Substitutions in a nanobody against a Paenibacillus protein

The target is a helix-turn-helix conjugative transposon-like domain-containing protein from Paenibacillus.

Target sequence: MEEQDAKRNEAEDREIEQLIERIVVDHDEQAMLAFLALFEEDMNVLSKYMRMSKDDAMQSLKLGLLEMVLNNQVIKNRKSKRK

Starting nanobody, numbered sequentially: QVQLVESGGGLVQAGGSLRLSCAASGRTSRINSMGWYRQAPGKQRELVAAINRVGLTNYGDFVKGRFTISRGNAKNTVYLQMNSLSVEDTAVYYCAARTSRHFFLPGVPPELYDYWGQGTQVTVSS

Here is the predicted structure of the unmutated complex.
């Protein structure tokens, strides 16, 4: 269980990290769409906690998530270490 | 099956700094996100900072760049560096962890966290 979870986590994390890098470095639209799709269920749940329409909430969450990626410390730290 | 232990709280003068630590034990491979929430007397528990497995972070609006969340090398420990503290930062600070695979985003409502630490008191004197 612990080892299987760790292997699954590593694969998932690598996929997400690669998408984030493509978004930040290449401004890759396909990576943006794939990234948003991976978190659609999370956004659907979070939209229920927002006092606005489902459509407005989903748009707000999508923009916020992309902003989080573009300004996130993860990418800044990786750039500083990857040189 | 996850236990969270906070440390690093205490009394500090306004303008000072503190570093909080939260160590997770047990089935930690299931943790997707960890974070810090705080609760002052008479107030609701609010997000301070959270970080997920890939390092995406989210901060409460009141943080305004003063606090930084980070993870230790083993990824089972998170830290909260708190700088420029003021009296309004006085609260109990709780570590929280999420293990649901469907809630990967950091900094979600407190109701969505599966595990909580006992809390550590931070008191800022003027």
């Amino acid at each position: 269980m612990e080892e299987q979870d760790a292997k699954r986590n590593e694969a998932e994390d690598r996929e997400i990290e690669q998408l984030i890098e493509r978004i930040v470095v290449d401004h890759d639209e396909q990576a943006m769409l794939a990234f948003l799709a991976l978190f659609e269920e999370d956004m659907n749940v979070l939209s229920k906690y927002m006092r606005m329409s489902k459509d407005d909430a989903m748009q707000s969450l999508k923009l916020g998530l992309l902003e989080m990626v573009l300004n996130n410390q993860v990418i800044k730290n990786r750039k500083s270490k990857r040189k | 099956q996850v236990q969270l232990v906070e440390s690093g709280g205490g009394l500090v003068q306004a303008g000072g700094s503190l570093r909080l630590s939260c160590a997770a034990s047990g089935r930690t491979s299931r943790i997707n996100s960890m974070g810090w929430y705080r609760q002052a007397p008479g107030k609701q528990r609010e997000l301070v900072a959270a970080i997920n497995r890939v390092g995406l972070t989210n901060y409460g609006d009141f943080v305004k760049g003063r606090f930084t969340i980070s993870r230790g090398n083993a990824k089972n420990t998170v830290y909260l560096q708190m700088n420029s503290l003021s009296v309004e930062d006085t609260a109990v600070y709780y570590c929280a962890a999420r293990t649901s695979r469907h809630f990967f985003l950091p900094g979600v409502p407190p109701e969505l966290y599966d595990y909580w630490g006992q809390g550590t008191q931070v008191t800022v004197s003027s």

All structures and outcomes here are computed predictions, not laboratory measurements.

Would L105->W/L112->G make the binder better? In its CDR3 loop, L105 touches target F39, D42 and L65, and L112 rests on target Y49. Probably not; predicted binding looks unchanged, so the starting design remains the incumbent, the best so far. W105 reaches target M43, L46, L61, L65 and M68, while G112 loses contact. A gain and a loss may cancel.

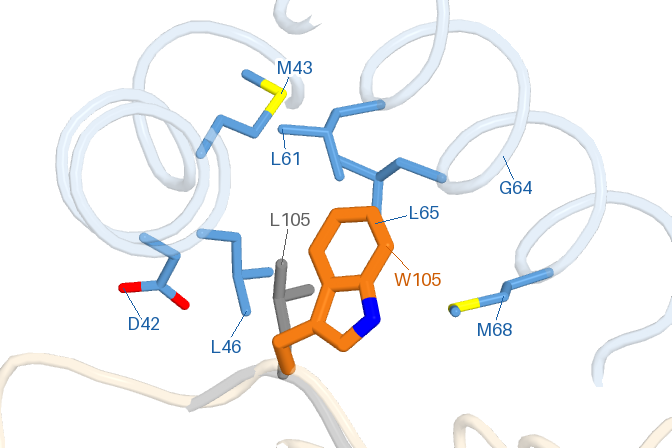
L105->W, with the old side chain gray, the new one orange and target residues blue, including M43, L61 and L65. The close-ups each come from a single predicted structure, whose polar contacts are dashed; the discussion ignores those that don't recur across predictions.

Is P109->W, replacing a CDR3 proline that lies against target L46 and Y49, a gain, a loss or a wash? A predicted loss. Tryptophan keeps both partners, but binder V108 loses target L46 and binder L105 loses target F39. The compact, rigid proline may help seat the loop.

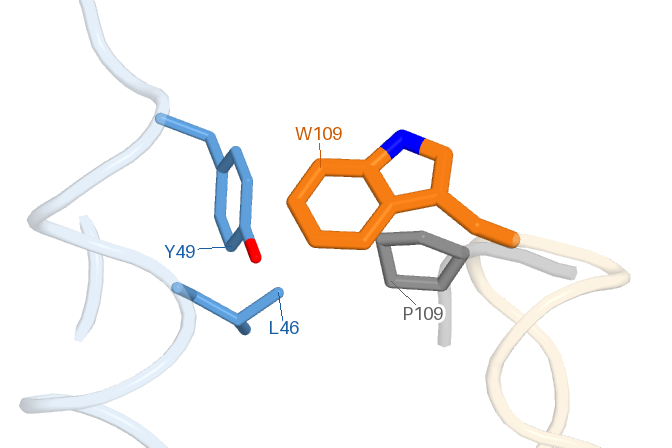
P109->W beside target L46 and Y49.

Binder F103 touches target V45, and its backbone hydrogen-bonds to target D42. Is predicted binding lower or higher after F103->L? Neither; essentially the same. Leucine is modelled against target I16 and F39 instead, perhaps trading one hydrophobic contact for a comparable one.

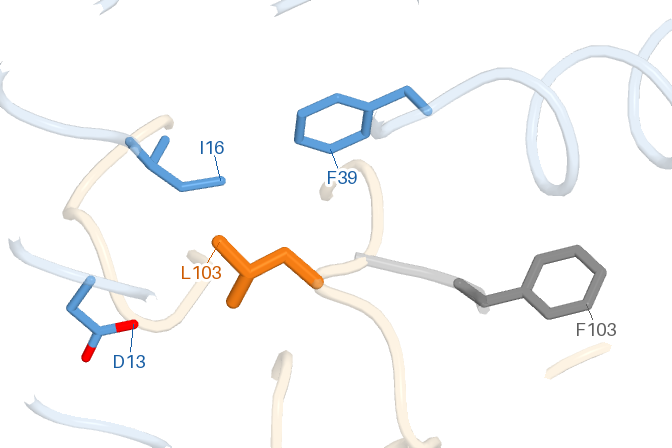
F103->L near target D13, I16 and F39, with the old binder overlaid on the new pose.

In CDR2, R53 forms salt bridges with target E12 and D13, while L56 nestles among target I20, M68, V69 and N72. Would R53->Y/L56->V improve the binder? Probably not; the prediction is far worse. The binder cannot be placed reliably, so its new contacts are unknown. Removing a charge and shortening a hydrophobic side chain may undermine two anchors at once.

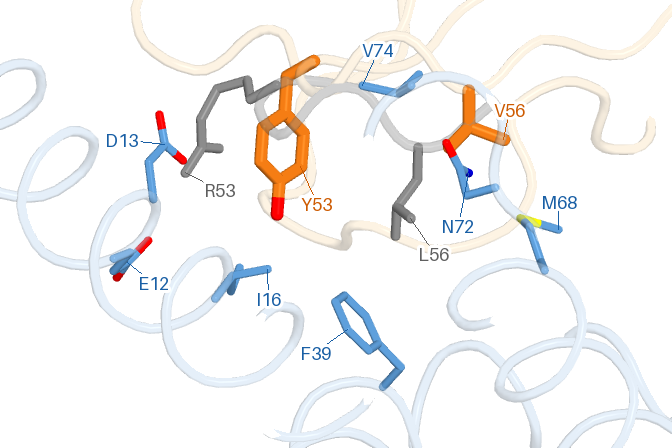
R53->Y/L56->V with target residues including E12, D13, M68 and N72.

Binder Y59, in CDR2, has no lasting contact with the target. Is Y59->T a gain, a loss or a wash? A computed wash. Threonine makes no lasting contact either, which probably explains the tolerance. Binder T57 loses its hydrogen bond to target N72 at no evident cost.

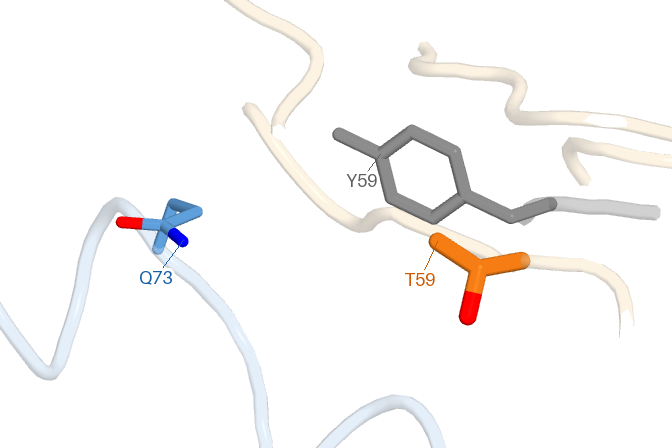
Y59->T with target Q73.

Is predicted binding lower or higher after R53->T/N58->E, which replaces the salt-bridging arginine and an asparagine touching target M68? Lower. T53 manages only a hydrogen bond to target D13, and E58 has no stable partner. Lost salt bridges and added negative charge plausibly both suit this acidic target poorly, though their effects cannot be separated.

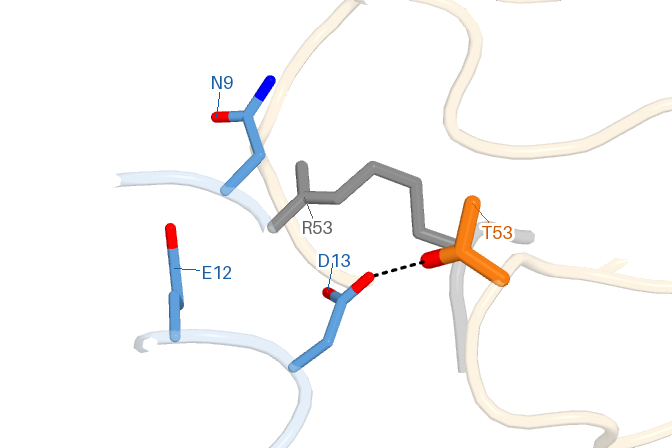
R53->T beside target N9, E12 and D13.

Would L56->V alone help, shortening the side chain that meets target I20, M68, V69 and N72? Probably not; modelled binding looks worse. Valine retains only M68 and seems too short to span this patch. The drop is smaller than with R53->Y/L56->V, suggesting that the tyrosine adds harm of its own.

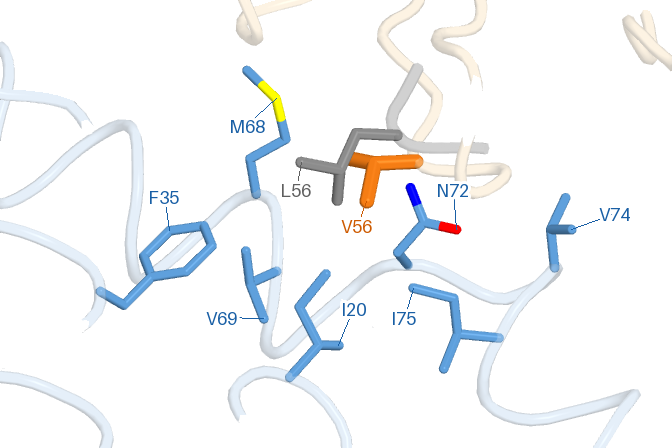
L56->V with target residues including I20, M68, V69 and N72.

Binder H102 leans on target E41 and hydrogen-bonds to it. Does H102->Q bring a gain, a loss or a wash? A predicted wash. Glutamine merely grazes target D42, so the bond to E41 appears dispensable.

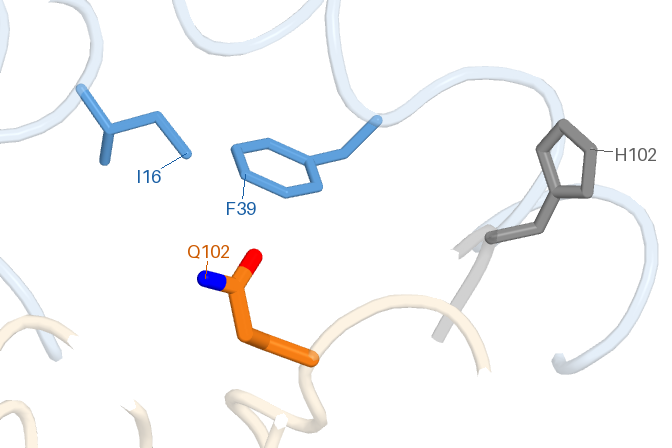
H102->Q with target I16 and F39, the old binder superimposed on the new pose.

Is computed binding lower or higher after F103->I, which removes the ring beside target V45? Neither; it holds about level. Isoleucine lacks the backbone hydrogen bond but touches target D42 and V45, suggesting that an aromatic ring is unnecessary here.

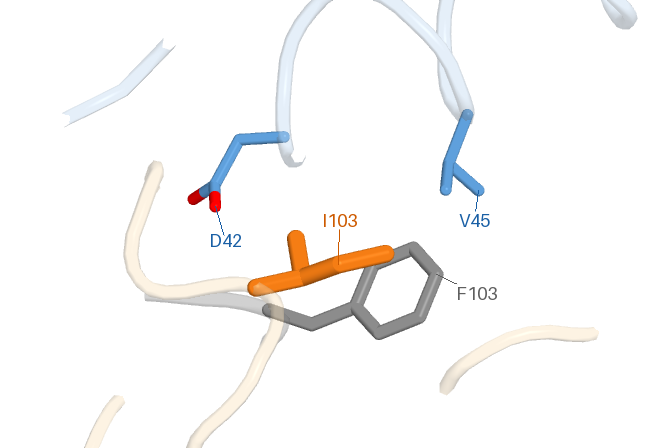
F103->I beside target D42 and V45.

Binder F104 lies against target I16 and F39, its backbone hydrogen-bonded to target D42. Would F104->K make the binder better? Probably, yes; predicted binding improves, and this variant replaces the starting design as incumbent. Lysine forms a salt bridge with target D42, as does binder R98, and binder L56 gains target F35. Pairing charges on this acidic surface apparently outweighs losing the ring.

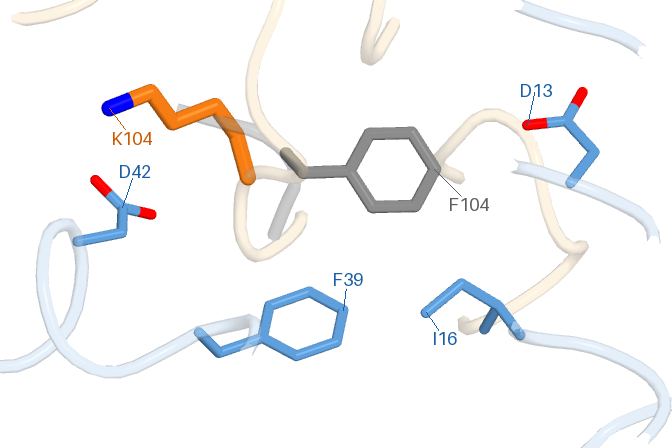
F104->K with target D13, I16, F39 and D42.

With K104 in place, binder L105 touches target F39, L46 and L65 and bonds through its backbone to target D42. Is L105->W a gain, a loss or a wash? A predicted gain, and W105 joins the incumbent. It keeps the backbone bond and contacts target D42, M43, L46, L61, L65 and M68, probably filling this largely hydrophobic surface between helices more fully. Binder K104 now touches target I16 and F39, while binder R98 loses its salt bridge. The first step's wash may reflect the accompanying G112 or the absence of K104.

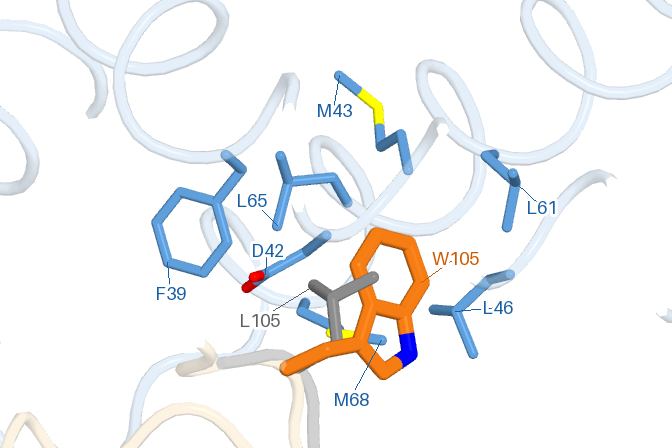
L105->W among target F39, D42, M43, L46, L61, L65 and M68.

Binder F103 now sits against target D42, V45 and L46. Is expected binding lower or higher after F103->L in this setting? Neither, so the incumbent stands. Leucine keeps only D42, while binder K104 gains a hydrogen bond to the backbone of target L38, possibly compensating.

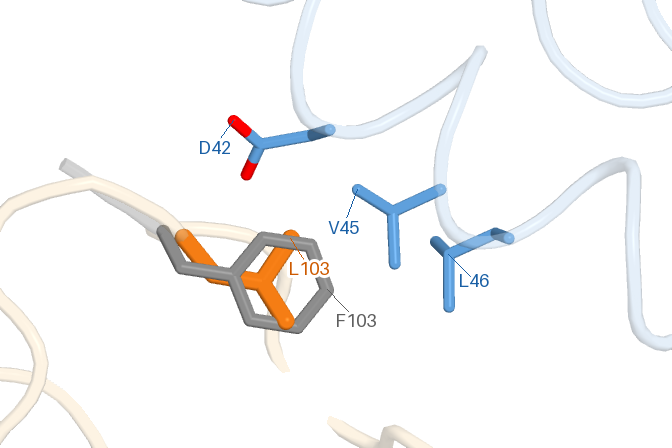
F103->L beside target D42, V45 and L46.

In CDR1, S29 makes a backbone hydrogen bond to target N9; in CDR3, E111 touches target Y49. Would S29->E/E111->Y improve the binder? Probably not; the prediction is worse. Y111 keeps the same partner, but E29 sits near the negative target E2, and binder R53 loses its salt bridge to target E12. Repulsion is a likely cause, although neither substitution is tried alone.

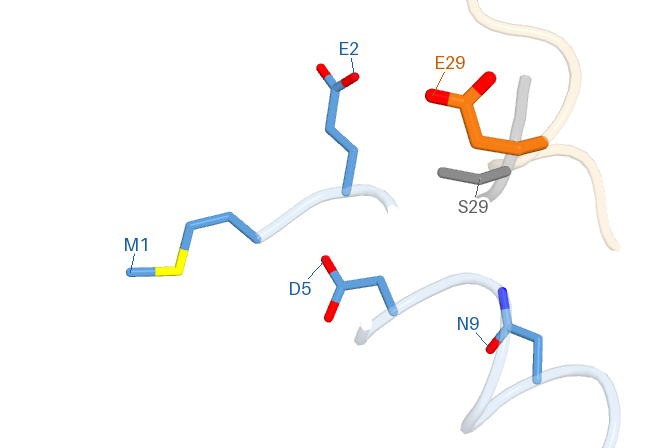
S29->E with target M1, E2, D5 and N9.

Is E111->G, which removes a side chain resting on target Y49, a gain, a loss or a wash? A computed wash, and E111 stays. Glycine has no persistent contact, so the glutamate's packing probably contributes little.

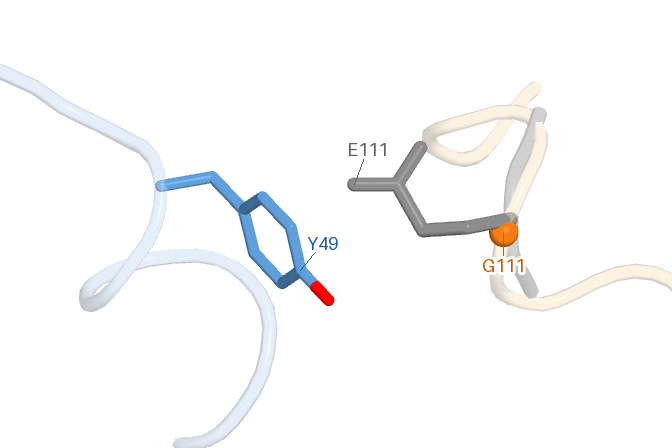
E111->G near target Y49.

Binder R30 pairs with target D5 but lies near the positive target R8, while binder V54 touches target D13, I16 and E17. Is predicted binding lower or higher after R30->N/V54->F? Lower. N30 disengages, F54 loses target E17, and binder R53 loses target N9 and E12. The missing charge, a bulky ring displacing its neighbor, or both could be responsible.

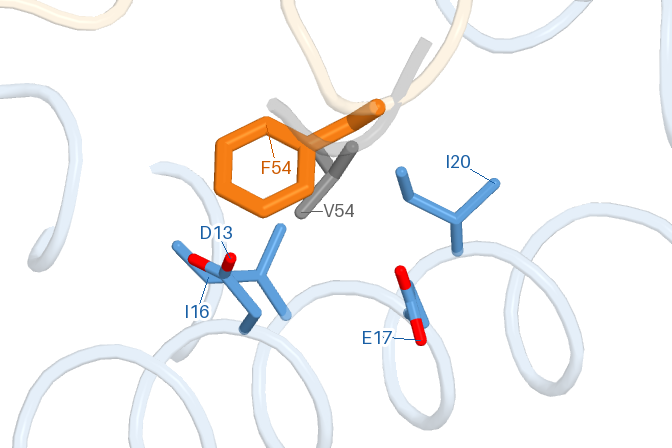
V54->F with target D13, I16, E17 and I20.

Binder R98 has no stable target partner in the incumbent, and F103 touches target D42, V45 and L46. Would R98->L/F103->L make the binder better? Probably, yes; modelled binding improves, and both substitutions are kept. L103 touches target D42 and V45, binder H102 meets target E41, and binder K104 presses against target L38 and hydrogen-bonds to its backbone. Since F103->L alone is a wash, R98->L seems to matter, by itself or in combination. L98 stays clear of the target, so its contacts do not explain why.

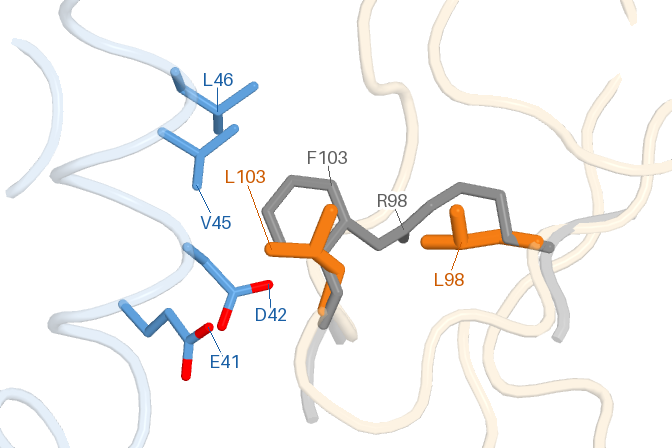
R98->L/F103->L with target E41, D42, V45 and L46.

The best design overall carries R98->L/F103->L/F104->K/L105->W. It is predicted to bind far better than the start, with a confidently modelled interface.

Final sequence: QVQLVESGGGLVQAGGSLRLSCAASGRTSRINSMGWYRQAPGKQRELVAAINRVGLTNYGDFVKGRFTISRGNAKNTVYLQMNSLSVEDTAVYYCAALTSRHLKWPGVPPELYDYWGQGTQVTVSS

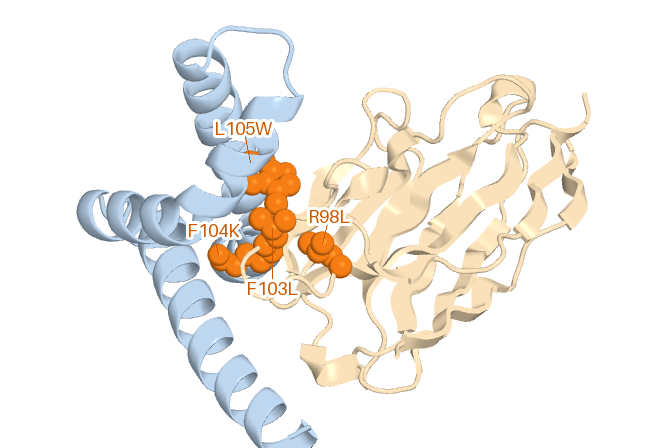
The whole final complex, with the target pale blue, the binder pale orange and the substituted side chains as orange spheres.

The predictions favor a CDR3 anchored around target D42. Lysine at binder position 104 supplies a salt bridge, the backbone at 104 and 105 supplies hydrogen bonds, and tryptophan at 105 covers the neighboring hydrophobic surface. Proline is preferred to tryptophan at 109, and leucine is favored at 98 when paired with leucine at 103. In CDR2, the predictions favor arginine at 53 against target E12 and D13, and leucine at 56, long enough to reach target I20, M68 and V69.

Binder positions 59, 102 and 111 look more forgiving, and 103 accepts phenylalanine, leucine or isoleucine. In the binder, avoid shortening L56 and, on the less certain evidence of paired substitutions, removing arginine at 30 or 53, enlarging V54, or placing acidic side chains at 29 or 58 against this already acidic target.